Mutating a minibinder against AhpD

The target is the bacterial alkyl hydroperoxide reductase AhpD.

Target sequence: MSLDDIKARIPEELRDIRLNLSTVLTEEGAADLSLQQIYGIALASVYALKNTELTSEMLKMVAEYLQPNEIAAAKSAATIMAMNNVYYRFVHLVSDQSFAALPAKLRMNVLANPGVSKMDFELSCLAVSAINGCGMCMDAHMAELLKAGVSKLAIQSAIRIAAVMHASAVAIT

Starting binder sequence: SLEKIKELKERLKEVKRNLKEMIEEIKENGGDAEDAYMQYQRAQDMYAKLKQKLKEEKEKEKRKQQ

This is the structural model for those sequences.
């Protein structure tokens, strides 16, 4: 299975998204990211979108490029951010700010040992947080990436991947 | 007022207790939960603001008794 199989499912009237998908999943179109990072971010984004068919096609596509630990890390990022993006968006947006001073009481031990580099995991968490719309979470992950010296171009590329994967998921429904 | 001072003192005690619990939770999650740490920083800021409000309310009450 290949990227062409996913693109073939995007209708002709949405060819802009098909073209964007071809571009965003390349090192040339995803500035300052390696191919492993690109595919890891894309897979995490697709897990967050909960589209069974797209997830199946993405797993087939990345199988020759990603190791099992990289695939597991993508699912971990999407899963933990699914929880955190709900909780911390509530804490941020609720008018009663006293909730910010309450312990979350949520387990997220995988964050300490994600099975990939910390920065690769943080890029995926940022991308998933963008899909789920948690501004506080995006700020937290972006600050850590910048502190570690990850370029703004790499961050922009991660977000562009998330955006195109989201549009692709909508287009093939 | 003296009732406001009492309310602020009680809130400070609660927030301080919760801050201790939050940092313990972050440590149990491996010390690198960026989302949880950002909440912790916001709670620290709230604690500092409450301390300042208590200081101001105590000064206000002092002036009323003169």
């Amino acid at each position: 299975m290949s990227l062409d199989d996913i693109k073939a499912r995007i209708p002709e009237e949405l060819r802009d998204i098909r073209l964007n998908l071809s571009t965003v999943l390349t090192e040339e179109g995803a500035a300052d990211l390696s191919l492993q990072q690109i595919y890891g971010i894309a897979l995490a984004s697709v897990y967050a979108l909960k589209n069974t068919e797209l997830t199946s096609e993405m797993l087939k596509m990345v199988a020759e490029y990603l190791q099992p630990n990289e695939i597991a890390a993508a699912k971990s990022a999407a899963t933990i951010m699914a929880m955190n993006n709900v909780y911390y968006r509530f804490v941020h947006l609720v008018s009663d700010q006293s909730f910010a001073a309450l312990p979350a009481k949520l387990r997220m031990n995988v964050l300490a040992n994600p099975g990939v580099s910390k920065m690769d995991f943080e890029l995926s968490c940022l991308a998933v947080s963008a899909i789920n719309g948690c501004g506080m979470c995006m700020d937290a992950h972006m600050a850590e990436l910048l502190k570690a010296g990850v370029s703004k171009l790499a961050i922009q590329s991660a977000i562009r991947i998330a955006a195109v994967m989201h549009a692709s998921a909508v287009a093939i429904t | 007022s003296l009732e406001k001072i009492k309310e602020l003192k009680e809130r400070l005690k609660e927030v301080k207790r919760n801050l201790k619990e939050m940092i313990e939770e972050i440590k149990e999650n491996g010390g690198d939960a960026e989302d949880a740490y950002m909440q912790y920083q916001r709670a620290q800021d709230m604690y500092a603001k409450l301390k300042q409000k208590l200081k101001e309310e105590k000064e206000k009450e002092k002036r009323k008794q003169q």

All structures and binding outcomes here are computational estimates, and none has been measured.

With isoleucine in place of the binder's Asn18, is binding stronger or weaker than in the starting design?

Prediction: Weaker. Asn18, in the first helix, hydrogen bonds to the backbone of target Ala101 and rests against Pro103. The mutant cannot be placed reliably on the target, perhaps because isoleucine's side chain cannot supply that bond. The starting sequence remains the working design.

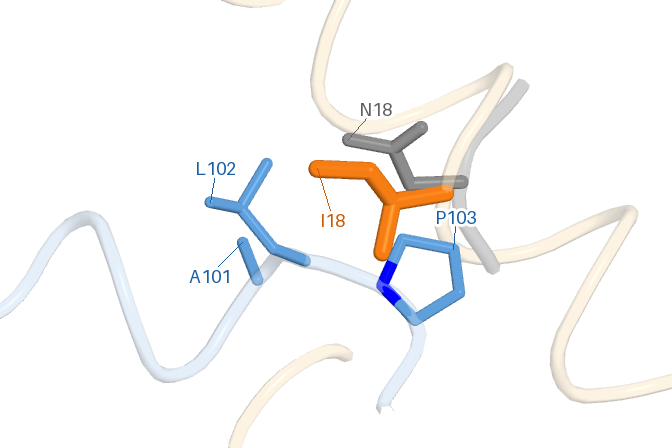
Isoleucine in place of Asn18, overlaid on the starting pose, with the old side chain gray, the new one orange and target Ala101, Leu102 and Pro103 blue. Here and below, any dashes link polar atoms that lie close in one sampled model; the description keeps to bonds found in a majority of the models.

What does proline in place of Glu34 do to the binder's affinity?

Prediction: Affinity increases greatly. At the start of the second helix, Glu34 forms a salt bridge with target Lys118 but lies near the acidic Glu122 and Glu144. Proline nestles against target Ala140, His141 and Glu144. It probably relieves charge repulsion, and its rigid ring suits a helix's first turn. The mutation joins the working design.

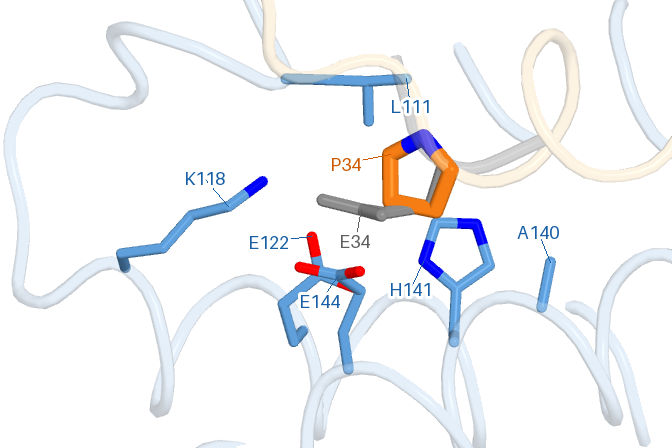
Proline in place of Glu34, with target Lys118, Glu122, Ala140, His141 and Glu144.

How does the mutant with arginine in place of Asp35 stack up against the working design on binding?

Prediction: Far behind it. Binder Asp35 hydrogen bonds to target Asn84 and His141 while touching Tyr88 and Cys137. The mutant has no dependable bound arrangement, suggesting that a long, positive side chain fits this polar site poorly. Asp35 stays.

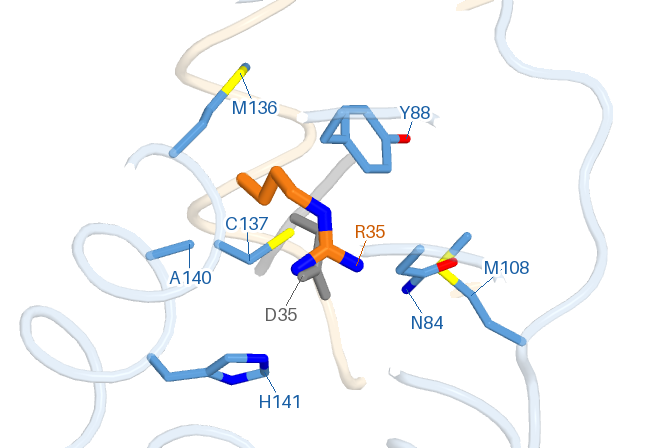
Arginine in place of Asp35, with target Asn84, Tyr88, Cys137 and His141.

Do tryptophan in place of Asp35 and isoleucine in place of Met38 together make the binder less effective?

Prediction: Yes, much less effective. No convincing complex emerges. Tryptophan may crowd the aspartate's site, while branched isoleucine may fail to follow methionine along target Met136, Asp139 and Ala140. Either mutation could be responsible, and neither is kept.

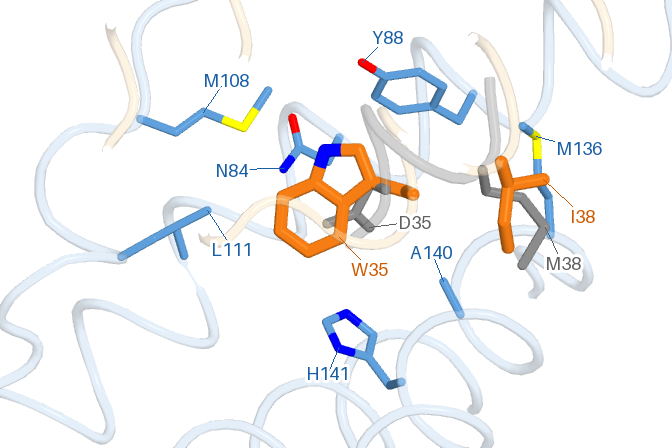
Tryptophan in place of Asp35 and isoleucine in place of Met38, with target Asn84, Tyr88, Met136, Ala140 and His141.

Does isoleucine in place of Glu21 make the binder bind better?

Prediction: No, binding stays about the same. Both side chains lean on target Pro103 from the first helix, so this contact seems not to need a charge. The working design is unchanged.

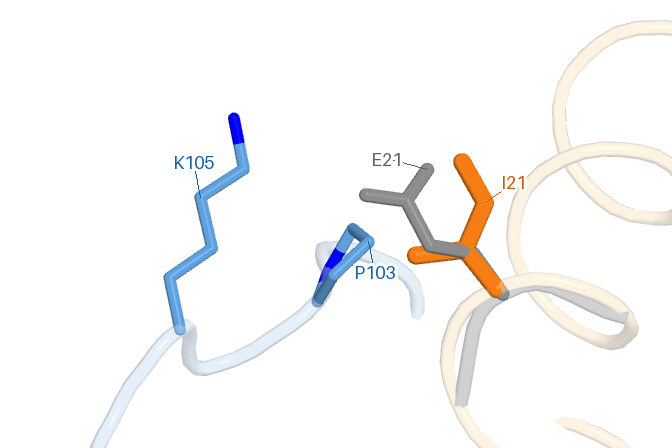
Isoleucine in place of Glu21, with target Pro103 and Lys105.

What happens to complex formation with both isoleucine in place of Glu21 and leucine in place of Ala36?

Prediction: It is favored. Ile21 again meets target Pro103. In the second helix, Ala36 only grazes target Tyr88 and Met108, whereas the larger leucine settles against Met108. Binder Gln39 gains a hydrogen bond to target Tyr88, and a few other contacts shift or disappear. Since Ile21 alone makes little difference, leucine's hydrophobic packing probably supplies the gain, though it is not tested alone. Both mutations are carried forward.

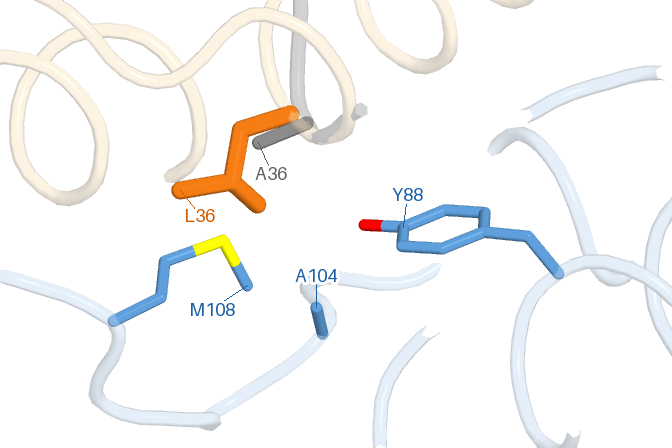
Leucine in place of Ala36, with target Tyr88, Ala104 and Met108.

Is binding stronger or weaker with glutamate in place of the binder's Arg11?

Prediction: Neither; it is about equal. This first-helix position makes no lasting contact with the target in either form, which may explain why reversing its charge matters so little. Arg11 stays.

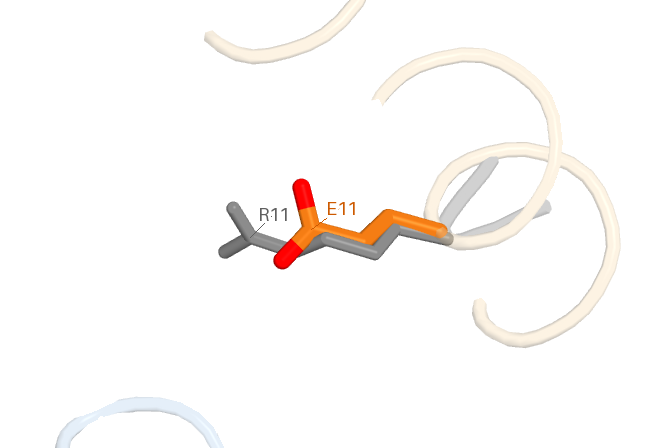
Glutamate in place of Arg11, with no target residue near enough to show.

How does aspartate in place of Asn29 affect the binder's affinity?

Prediction: Affinity decreases sharply. At the end of the first helix, Asn29 touches target Met108 and hydrogen bonds to the backbone of Met108 and Asn109. The mutant's position on the target is uncertain. Aspartate has nearly the same shape, but it adds a charge and lacks the amide's hydrogen bond donor, which likely spoils the backbone pairing. Asn29 is retained.

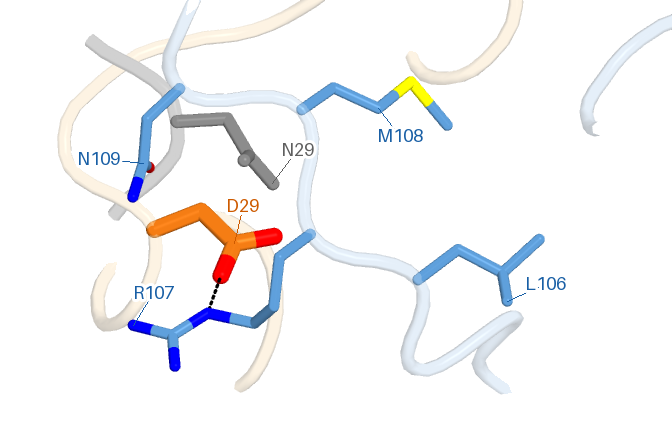
Aspartate in place of Asn29, with target Leu106, Arg107, Met108 and Asn109.

Where does tyrosine in place of Met46 put the mutant's binding relative to the working design?

Prediction: Ahead of it. Both residues reach from the second helix to target Gln97, Ser98 and Ala101, so the contact partners alone do not explain the gain. The broad, rigid ring may cover that surface better. Tyr46 enters the working design.

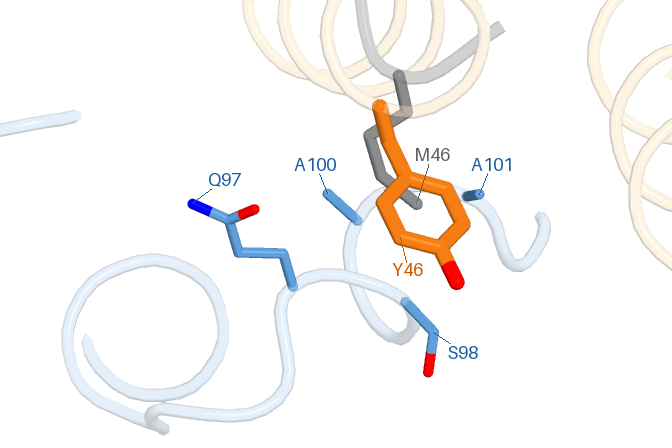
Tyrosine in place of Met46, with target Gln97, Ser98, Ala100 and Ala101.

Does leucine in place of Ala43 leave the binder less effective at binding?

Prediction: Yes, far less effective. Leucine touches target Ala101 as alanine does, but binder Val15 loses its contact there, and binder Tyr46 parts from target Gln97 and Ser98. A new salt bridge from binder Arg42 to target Asp139 does not compensate. The added bulk probably wedges the surfaces apart, and Ala43 stays.

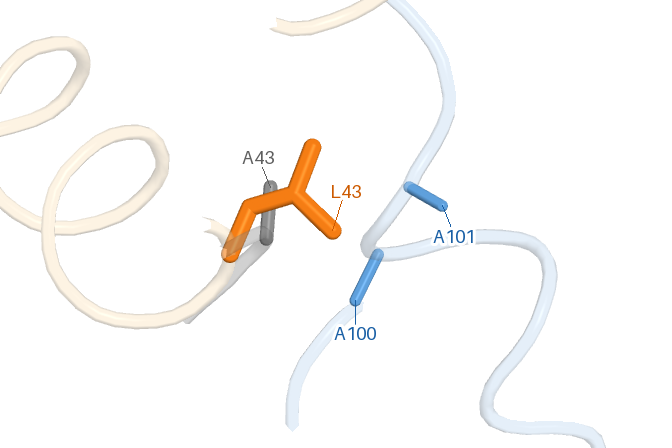
Leucine in place of Ala43, with target Ala100 and Ala101.

Does the binder bind better with glutamate in place of Asp35 and histidine in place of Gln39?

Prediction: No, binding is much the same. Glu35 keeps the hydrogen bonds to target Asn84 and His141 and adds contact with Met81 and Cys137. His39, a helical turn along, preserves glutamine's bonds to target Tyr88 and the backbone of Ala100 and Leu102. Conserving these bonds may be why the pair is tolerated. Neither mutation is adopted.

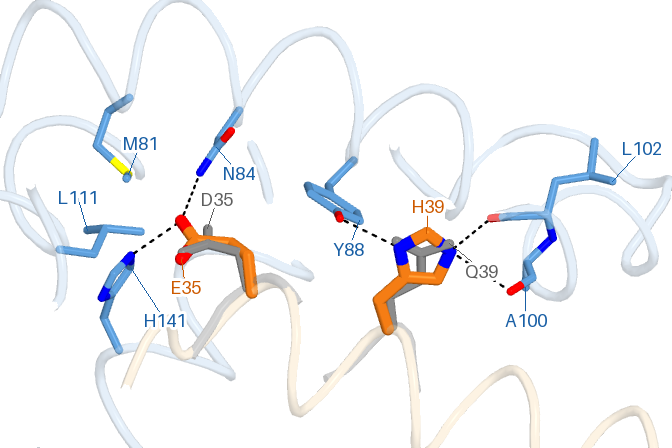
Glutamate in place of Asp35 and histidine in place of Gln39, with target Met81, Asn84, Tyr88, Ala100, Leu102 and His141.

How does complex formation respond to arginine in place of Glu25 together with proline in place of Glu28?

Prediction: It is strongly disfavored. Binder Glu25 lies against target Pro103 and hydrogen bonds to the backbone of Ala104 and Lys105, while binder Glu28 merely brushes target Asn109. Neither replacement holds a contact, and binder Asn29 loses its grip on target Met108 and Asn109. Arginine may break the backbone pairing, or proline may distort the first helix; their effects cannot be separated here. Both are dropped.

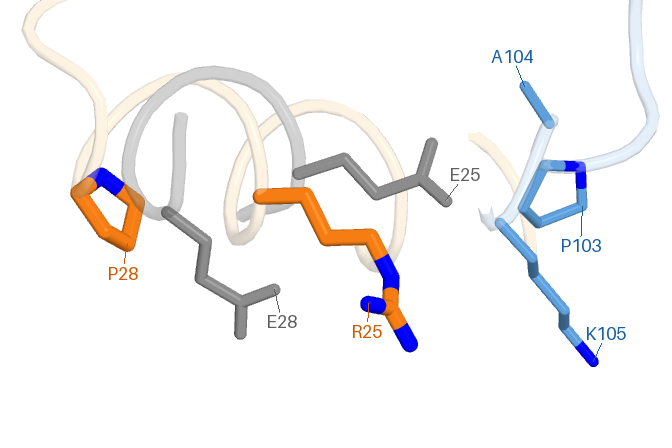
Arginine in place of Glu25 and proline in place of Glu28, with target Pro103, Ala104 and Lys105.

With only histidine in place of Gln39, is binding stronger or weaker?

Prediction: About equal. Histidine retains glutamine's hydrogen bonds and adds contact with target Pro103 and Ala104. Nearby, target Leu111 trades binder Pro34 for Ala33, and binder Asp35 packs less closely against target Asn84. The gains and losses appear to balance, and Gln39 remains.

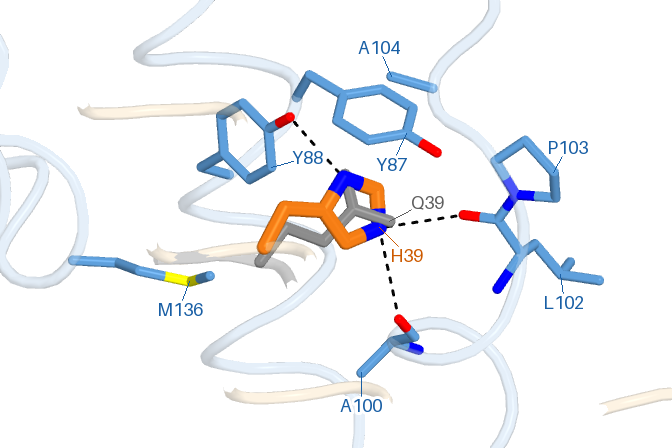
Histidine in place of Gln39, with target Tyr88, Ala100, Leu102, Pro103 and Ala104.

What is the effect on affinity of aspartate in place of the binder's Met38?

Prediction: Affinity decreases. Methionine stretches from the second helix across target Met136, Asp139 and Ala140. Aspartate still meets Met136 and Ala140 but loses Asp139, plausibly because it is shorter and carries the same charge as that residue. Met38 is kept.

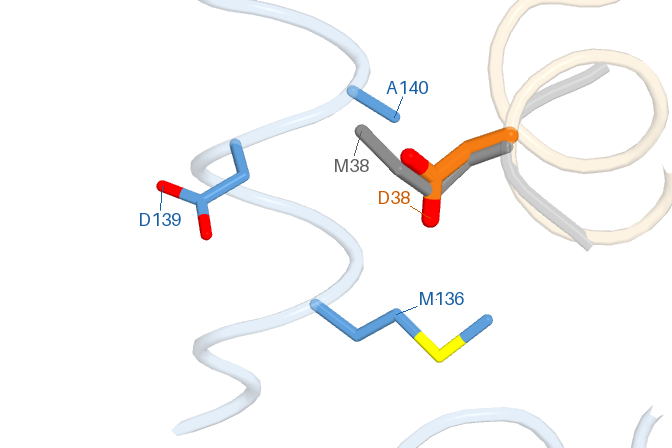
Aspartate in place of Met38, with target Met136, Asp139 and Ala140.

How does the mutant with arginine in place of Lys60 compare with the working design on binding?

Prediction: Roughly level. Far along the second helix, neither residue engages the target consistently, and the charge is conserved. Elsewhere, binder Asp32 comes near the like-charged target Glu122 without apparent cost. Lys60 stays.

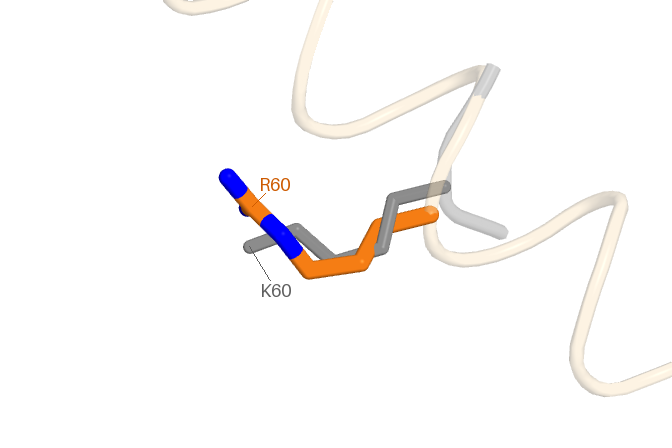
Arginine in place of Lys60, with no target residue close enough to draw.

Is the binder less effective with methionine in place of Arg42 and glutamine in place of Lys51?

Prediction: No, it is about as effective. In the second helix, Arg42 hydrogen bonds to target His92 and touches Met136. Methionine gives up the bond but contacts target Val91, Ala100 and Met136, possibly an even trade. Binder position 51 stays clear of the target either way. Neither mutation is carried forward.

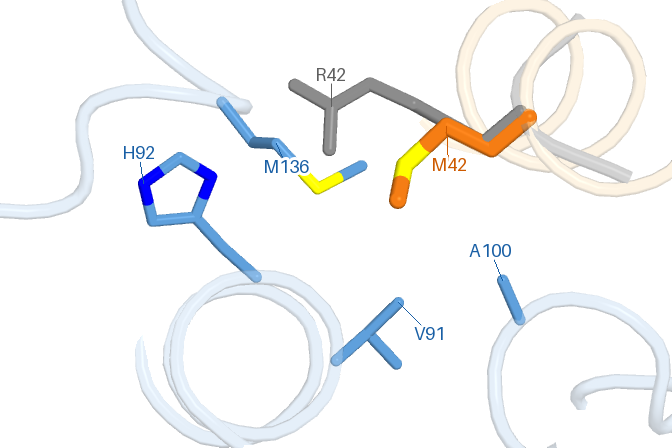
Methionine in place of Arg42, with target Val91, His92, Ala100 and Met136.

The best design overall has isoleucine in place of Glu21, proline in place of Glu34, leucine in place of Ala36 and tyrosine in place of Met46. It is predicted to bind far better than the starting design.

Final binder sequence: SLEKIKELKERLKEVKRNLKIMIEEIKENGGDAPDLYMQYQRAQDYYAKLKQKLKEEKEKEKRKQQ

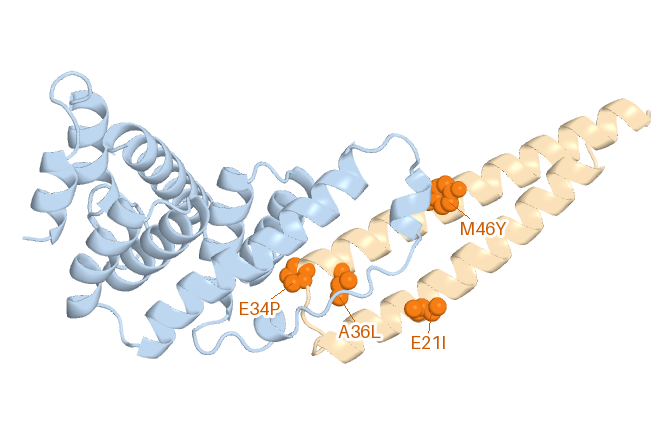
The final complex, with the target pale blue, the binder pale orange and side chains that differ from the start as orange spheres.

For this target, the predictions favor a binder that pairs polar side chains with the backbone running from AhpD's Ala100 to Asn109. Binder Asn18, Glu25, Asn29 and Gln39 do that job, with histidine also serving at 39. Binder position 35 suits an acidic side chain facing target Asn84 and His141: aspartate, or glutamate at least alongside His39.

Around those hydrogen bonds, the predictions favor packing matched to the available space. On the binder, that means proline at 34 beside the target's glutamates, leucine at 36 against target Met108, methionine at 38, a small alanine at 43 and tyrosine at 46. Positions 21 and 42 appear to accept charged or hydrophobic side chains, and the mutations away from the interface offer no gain. The changes to avoid in the binder are removing the amides at 18 and 29, placing negative charge at 34 or 38, adding much bulk at 35 or 43, and combining arginine at 25 with proline at 28.